# Minibinder variants against the transposon 412 integrase domain

The target was the integrase catalytic domain of the retrovirus-related Pol polyprotein from transposon 412 of Drosophila melanogaster.

Target sequence: ITETPEHAFDRVVVDTIGPLPKSENGNEYAVTLICDLTKYLVAIPIANKSAKTVAKAIFESFILKYGPMKTFITDMGTEYKNSIITDLCKYLKIKNITSTAHHHQTVGVVERSHRTLNEYIRSYISTDKTDWDVWLQYFVYCFNTTQSMVHNYCPYELVFGRT

Starting binder sequence: MDKKSKLAVQFFVRLFKRLGRNEELFKEIVDTGEYPTPHGGISDSQIRHAYKYLKKNLGIKNSQELLDLVLKTIAQ

Here is the predicted structure of the unmutated complex.
Amino acid sequence: ITETPEHAFDRVVVDTIGPLPKSENGNEYAVTLICDLTKYLVAIPIANKSAKTVAKAIFESFILKYGPMKTFITDMGTEYKNSIITDLCKYLKIKNITSTAHHHQTVGVVERSHRTLNEYIRSYISTDKTDWDVWLQYFVYCFNTTQSMVHNYCPYELVFGRT
Amino acid sequence: MDKKSKLAVQFFVRLFKRLGRNEELFKEIVDTGEYPTPHGGISDSQIRHAYKYLKKNLGIKNSQELLDLVLKTIAQ
Repeated sequence: ITETPEHAFDRVVVDTIGPLPKSENGNEYAVTLICDLTKYLVAIPIANKSAKTVAKAIFESFILKYGPMKTFITDMGTEYKNSIITDLCKYLKIKNITSTAHHHQTVGVVERSHRTLNEYIRSYISTDKTDWDVWLQYFVYCFNTTQSMVHNYCPYELVFGRT
Repeated sequence: MDKKSKLAVQFFVRLFKRLGRNEELFKEIVDTGEYPTPHGGISDSQIRHAYKYLKKNLGIKNSQELLDLVLKTIAQ
């Protein structure tokens, strides 16, 4: 018996970073989405971590751009454990599971990516607290275009192929 | 070089490499501030913002000088 081949965005680990100093654009948090297979990172600055704000950010900035993931892996935070997120997942046929049901290996990769992301954010906050959300996108691009020392592909190439 | 400038330079290094190291295409994109491929995680405003920042903070005067800095950074 063989398993169905895994594809980009089949499993996406979603989390929230913050609170952060309020940027000039009004953002105090960021939603992070990491593809388990490719390690492709999406980071979305948000004003607050209410269920509505988080759901809107994920829908508009991830799902409309890349399509819905098959599996949505979150922690037990109320921004993810609510009827808004549950209804979104049901409508789009997304399997919503918690990180406690998730294997240790995937958690470690997400933790390392979050550590790297937090280090970059903190370095900019220490000098200018007003525009960390603007500079976040430059970090994310550099992260997604950094080649792995193991297989010599970057997350961008694993998702989209070479151009 | 401050951390923001370093990040902006690395952003342009990565953009240049993604363009297949095409120097003329790179300069055209920097000059117009328009990137033709939307799925790469870059917006036109990010290109313009990063270029404007480097002009102000490093004294980069035009796209050729930015390209020269990118090439120098890669050579290191």

All structures and outcomes below were computed rather than measured, and real binding may differ.

## Helices 1 and 3

In the predictions, the binder mutation Lys3Leu appeared to be neutral. Lys3, in helix 1, only grazed target Ser123 and Tyr124, whereas leucine settled against Tyr124. Elsewhere, binder Arg14 lost a hydrogen bond to the backbone of target Thr145, which may have offset that gain. The starting design remained the reference, the best design so far and the basis for the next variant.

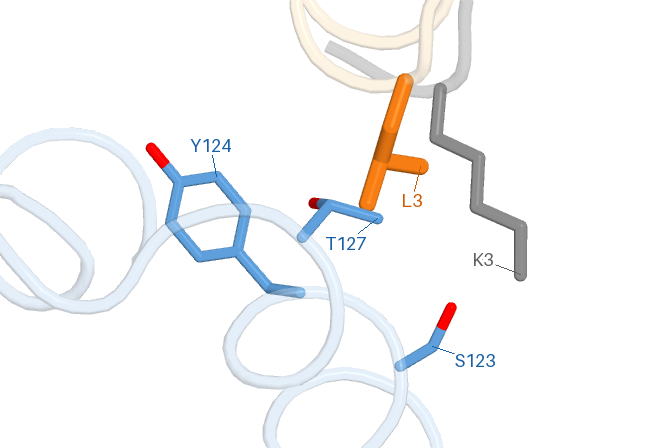
Lys3Leu beside target Ser123, Tyr124 and Thr127, with the old side chain in gray, the new one in orange and target residues in blue. Only one of the repeated predictions is pictured each time, with dashes for its possible hydrogen bonds; the text counts only contacts that most of the models share.

Predicted affinity for the Gln46Met variant went up. In helix 3, Gln46 lay against target Tyr138 and hydrogen-bonded to it through the binder backbone. Methionine kept both interactions and also reached target Gln137, suggesting that a flexible, nonpolar side chain covered this surface better than an amide. This variant became the reference.

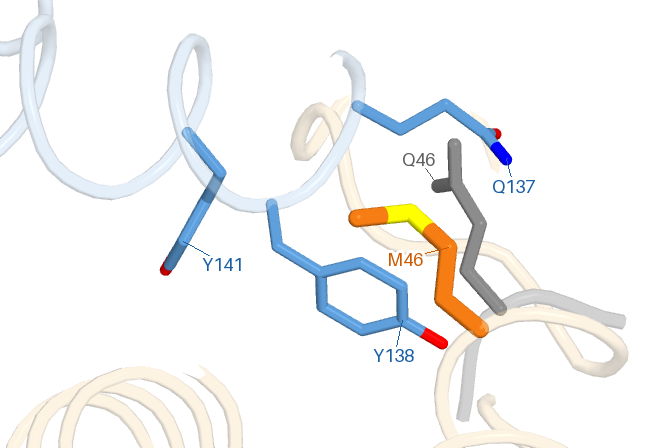
Gln46Met with target Gln137, Tyr138 and Tyr141.

For the variant combining Lys4His, Arg14Tyr and Met46Leu, modelled affinity fell far below the reference. Lys4 had formed a salt bridge with target Asp131, Arg14 had hydrogen-bonded to target Thr145 and Thr146, and Met46 had covered target Gln137 and Tyr138. The mutated binder could not be placed reliably, so its contacts were unknown and no single mutation could be blamed. All three were discarded.

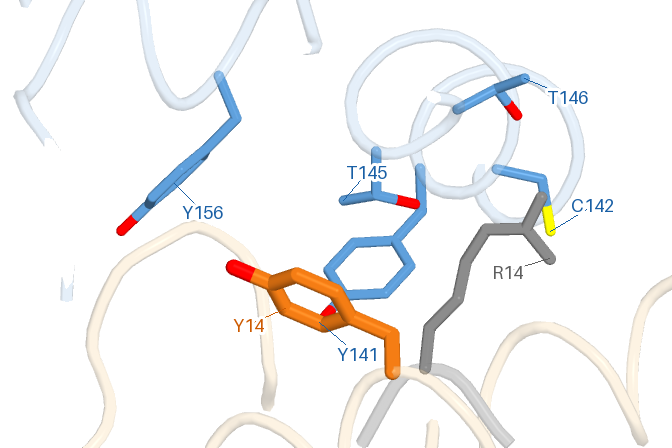
Arg14Tyr with target Tyr141, Cys142, Thr145 and Thr146.

Together, Lys4Phe, Phe11Thr and Ser45Tyr appeared to compromise predicted binding severely and were dropped. Phe4 rested against target Lys129 and Trp135 but could not replace the lysine's salt bridge to target Asp131. Thr11 retained target Tyr141 and lost Tyr138, while Tyr45 in helix 3 gained target Val134. Losing both a charge pair and aromatic packing plausibly weakened the hold of helix 1, although these effects were not separated.

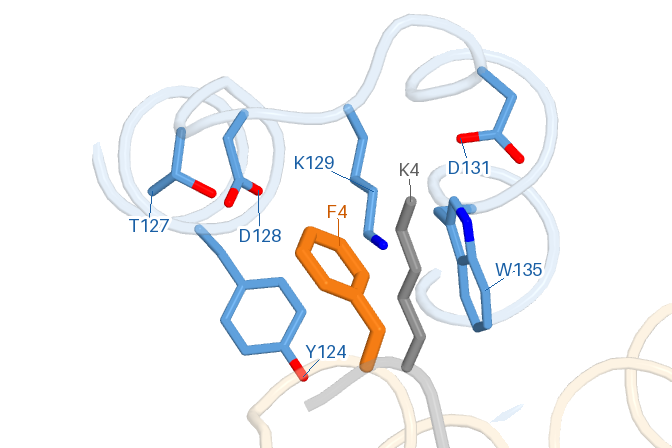
Lys4Phe with target Asp128, Lys129, Asp131 and Trp135.

Predicted affinity for the Arg14Asn variant went up. Arginine had stretched across target Tyr141, Cys142 and Thr145 while hydrogen-bonding to Thr145 and Thr146. Asparagine gave up some packing but kept both threonine bonds and added one to the backbone of target Cys142, which binder Gln10 now also touched. A compact amide probably satisfied this polar patch with less loss of flexibility. Asn14 was carried forward.

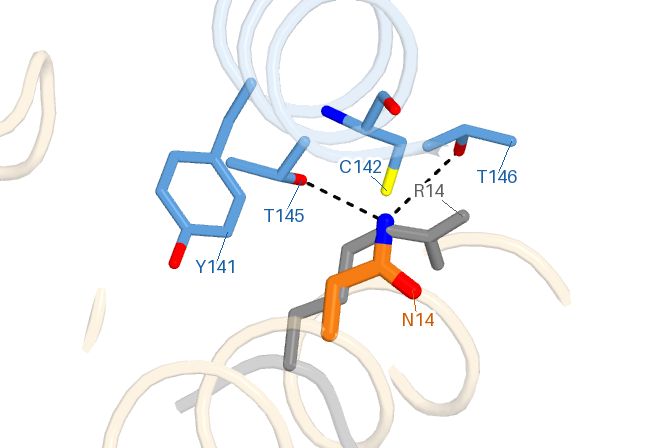
Arg14Asn with target Tyr141, Cys142, Thr145 and Thr146.

For the Phe11Tyr variant, computed affinity stayed level with the new reference. Either ring lay against target Tyr138 and Tyr141, and the added hydroxyl found no hydrogen-bond partner on the target, which may explain the lack of benefit. Phe11 was retained.

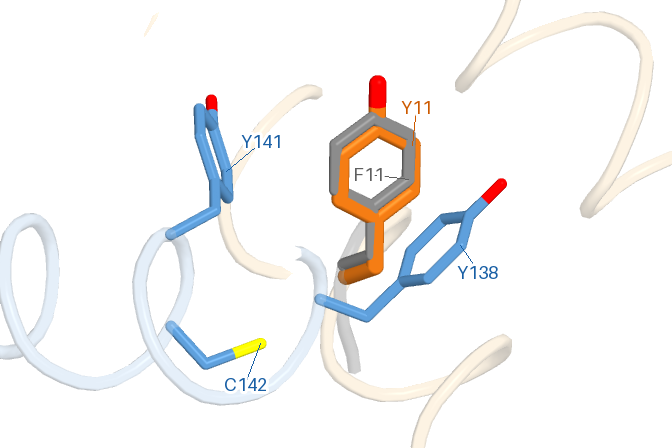
Phe11Tyr with target Tyr138, Tyr141 and Cys142.

## The binder loop and neighbouring helix positions

In combination, Pro36Lys, Thr37Asp and Gly41Glu appeared to boost predicted binding. Gly41 had only skimmed the target. Glutamate formed a salt bridge with target Lys65, hydrogen-bonded to target Tyr40 and Tyr66, and lay against target Tyr141, Tyr156 and Phe160. The backbone of binder Gly40 also bonded to that lysine.

A carboxylate suits a site lined by an amine and tyrosine hydroxyls. With Lys36 making no lasting contact and Asp37 only brushing target Tyr156, Glu41 was the likeliest contributor, though this variant did not isolate it. All three mutations entered the reference.

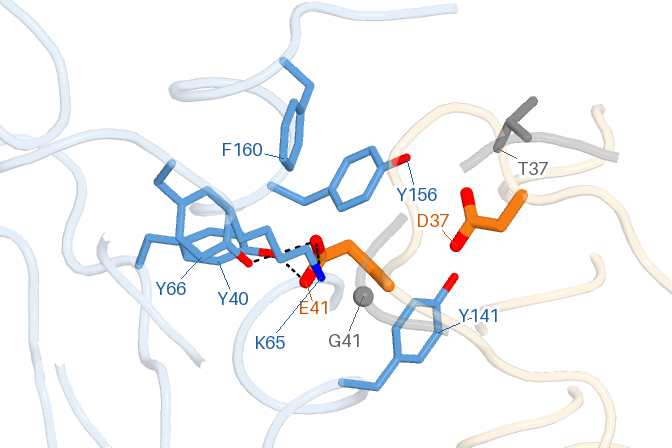
Gly41Glu and Thr37Asp with target Tyr40, Lys65, Tyr66 and Tyr156.

Predicted affinity for the Arg18Lys variant stayed about the same. Arg18, in helix 1, had contacted target Tyr156 and formed a salt bridge with target Glu157. Lysine made only a hydrogen bond to Tyr156, suggesting that the bridge was replaceable. The reference was unchanged.

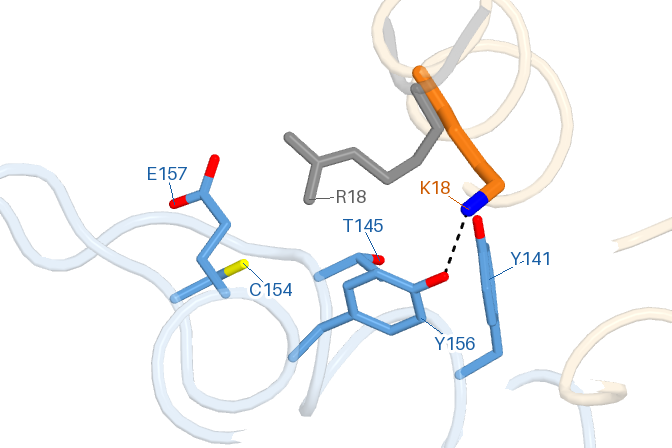
Arg18Lys with target Tyr156 and Glu157.

For the variant carrying Leu7Val, Asp37Phe and Met46Ser, expected affinity held level. In helix 1, Val7 kept target Tyr138 but exchanged Phe139 and Cys142 for Tyr124 and Trp135. Ser46 lost target Gln137 while preserving its packing and backbone bond with Tyr138, and Phe37 reached target Tyr141. Binder Glu41 lost its bonds to target Tyr40 and Lys65. These gains and losses may have cancelled, and the set was not adopted.

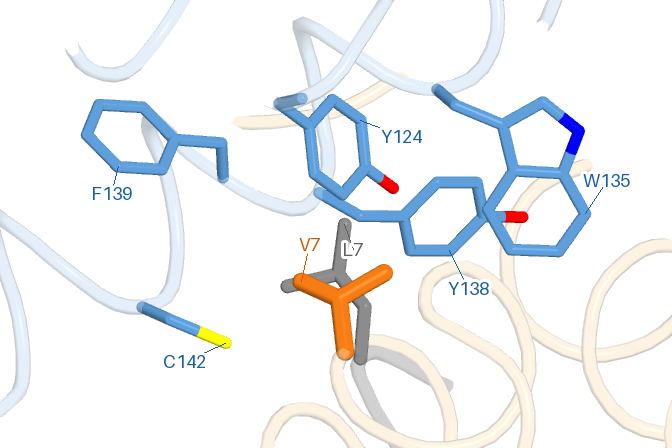
Leu7Val with target Tyr124, Trp135, Tyr138, Phe139 and Cys142.

## Around target Tyr141 and Tyr156

In the predictions, Phe11Ile appeared to compromise binding and was rejected. Isoleucine still met target Tyr138 and Tyr141 and added Cys142, so its own contacts did not explain the decline. Further along helix 1, binder Lys3 lost packing against target Tyr124 and binder Ala8 against target Trp135, possibly reflecting a small shift of the helix.

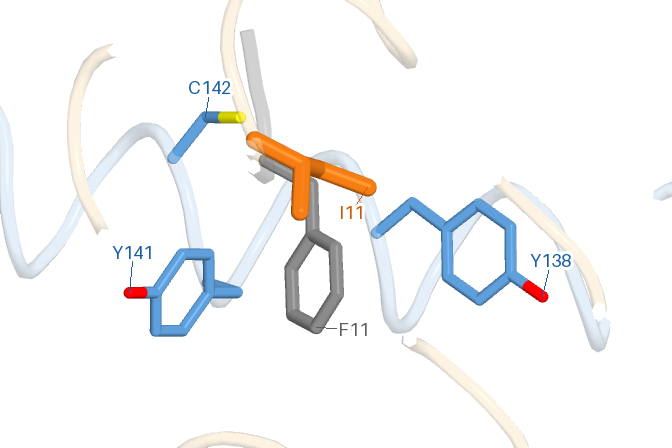
Phe11Ile with target Tyr138, Tyr141 and Cys142.

Predicted affinity for the Glu41Trp variant went down sharply. Tryptophan kept a hydrogen bond to target Tyr40 and spread across target Tyr40, Tyr141, Asn144, Tyr156 and Phe160, but lost the glutamate's bonds to Lys65 and Tyr66. Binder Arg18 also came close to the like charge of target Arg162. The bulky indole may have disturbed the fit while removing polar interactions. Glu41 stayed in the reference.

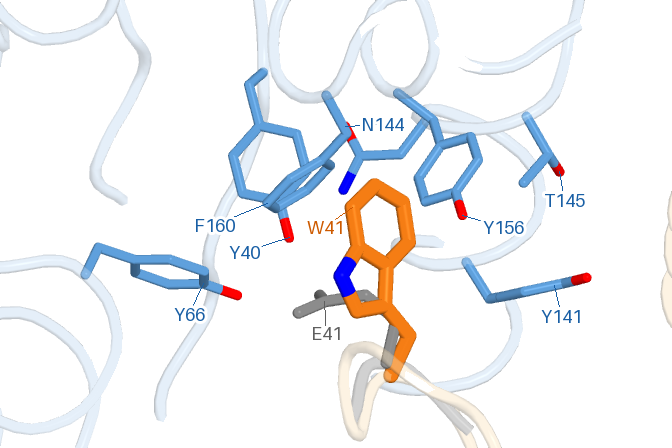
Glu41Trp with target Tyr40, Tyr66, Tyr141, Asn144, Tyr156 and Phe160.

For the Phe11Val variant, modelled affinity stayed level, and the reference stood. Valine preserved the contacts with target Tyr138 and Tyr141 and added Cys142, so a ring did not seem essential here. Isoleucine had touched the same residues and fared worse, a difference these contacts left unexplained.

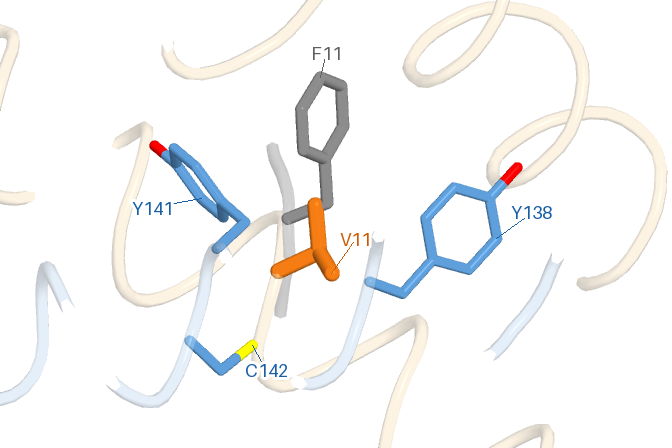
Phe11Val with target Tyr138, Tyr141 and Cys142.

Jointly, Leu15Trp, Arg18Leu and His39Ile appeared neutral for predicted binding. Trp15 leaned on target Tyr141, which Leu15 had scarcely reached. Leu18 traded the salt bridge with target Glu157 for packing against Thr145 and Thr163 and a backbone hydrogen bond to Arg162. In the loop, Ile39 kept target Tyr156 and Phe160 and added Arg162. Binder Glu41 and Ile42 both lost target Tyr141, however, so the packing was perhaps redistributed without being strengthened. None of these mutations was kept.

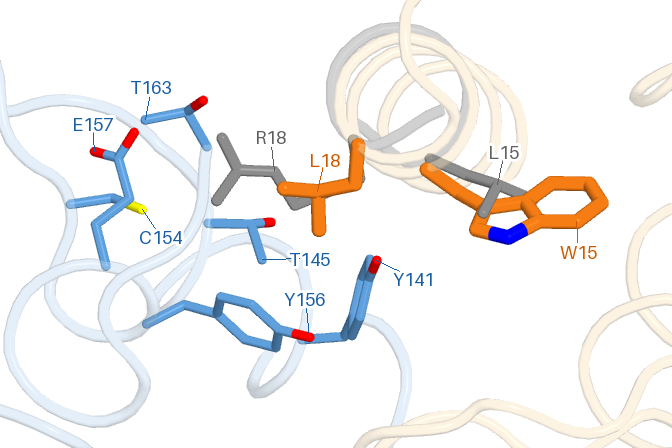
Arg18Leu and Leu15Trp with target Tyr141, Thr145, Tyr156, Glu157 and Thr163.

Predicted affinity for the variant with Glu41Ile, Ile42Glu and Tyr53Phe stayed about the same, leaving the reference in place. Ile41 touched target Tyr141 and Tyr156 with none of the glutamate's polar bonds, Glu42 lost contact with Tyr141, and Phe53 lay against target Trp135 as tyrosine had. A new hydrogen bond from binder Asp37 to target Tyr156 may have partly compensated. Glutamate at position 41 was thus dispensable in this setting, suggesting that the tryptophan penalty involved more than lost charge.

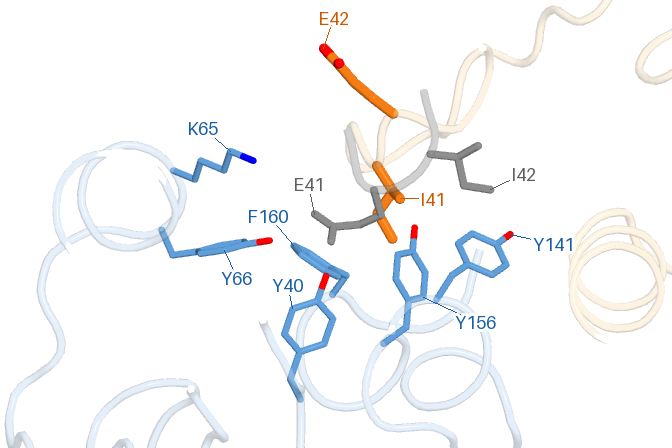
Glu41Ile and Ile42Glu with target Tyr40, Lys65, Tyr66, Tyr141 and Tyr156.

## The flanks of helix 1

For the variant combining Arg18Gly, Ile42Val and Lys52Arg, computed affinity remained level. Glycine gave up the contacts with target Tyr156 and Glu157 and only grazed Thr163. Val42 still met target Tyr141, and position 52 in helix 3 had no stable target contact before or after. The result again suggested that the Arg18 salt bridge contributed little. The mutations were not carried forward.

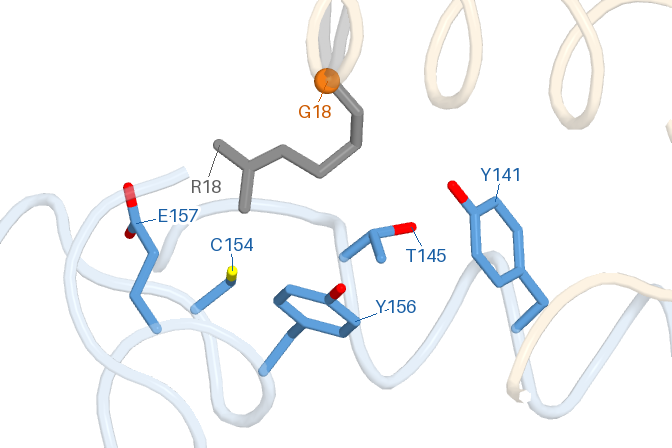
Arg18Gly with target Thr145, Tyr156 and Glu157.

Leu7Phe appeared to weaken predicted binding and was rejected. Leucine had nestled among target Tyr138, Phe139 and Cys142. Phenylalanine kept only Phe139 of these and reached target Tyr120 instead, while binder Lys3 and Lys4 rearranged their hydrogen bonds around target Ser123 and Tyr124. Since the smaller valine had been tolerated in a combination, the ring was probably too large for the space leucine occupied.

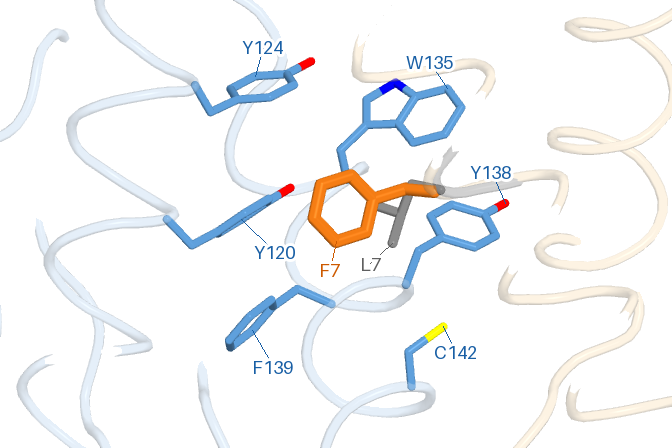
Leu7Phe with target Tyr120, Tyr138, Phe139 and Cys142.

## The whole interface

The best design carried Arg14Asn, Pro36Lys, Thr37Asp, Gly41Glu and Gln46Met. It was predicted to bind far better than the starting design, with a confidently modelled interface.

Final binder sequence: MDKKSKLAVQFFVNLFKRLGRNEELFKEIVDTGEYKDPHGEISDSMIRHAYKYLKKNLGIKNSQELLDLVLKTIAQ

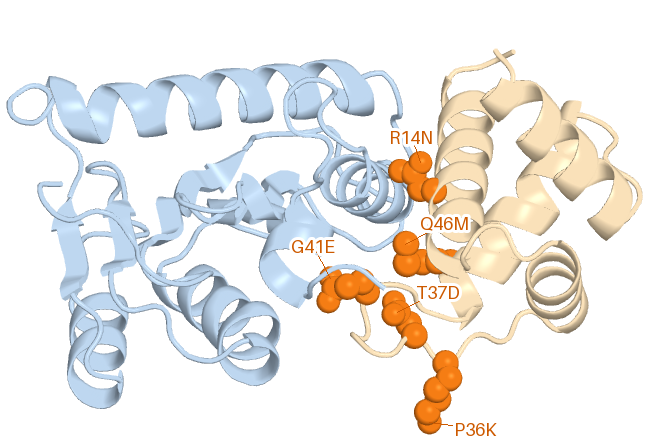
The final complex, with the target in pale blue, the binder in pale orange and side chains that differ from the start as orange spheres.

Overall, the predictions favored a binder that covered the aromatic surface of target Trp135, Tyr138 and Tyr141 with helices 1 and 3. On helix 1, this meant a medium-sized aliphatic residue at position 7 and phenylalanine, tyrosine or valine at position 11. On helix 3, methionine was preferred to glutamine at position 46, alongside packing from binder His49, Ala50 and an aromatic residue at position 53.

Around that core, the favored design placed a lysine at position 4 beside target Asp128 and Asp131, and a short amide at position 14 against target Thr145 and Thr146. Its loop covered target Tyr156 and Phe160 and offered Glu41 to target Tyr40, Lys65 and Tyr66, although isoleucine served comparably in one combination. Binder position 18 accepted very different side chains.

The predictions argued against phenylalanine at position 7, isoleucine at position 11 and, especially, tryptophan at position 41. They also suggested caution with binder Lys4, since both variants that replaced it fared far worse, though each carried other mutations.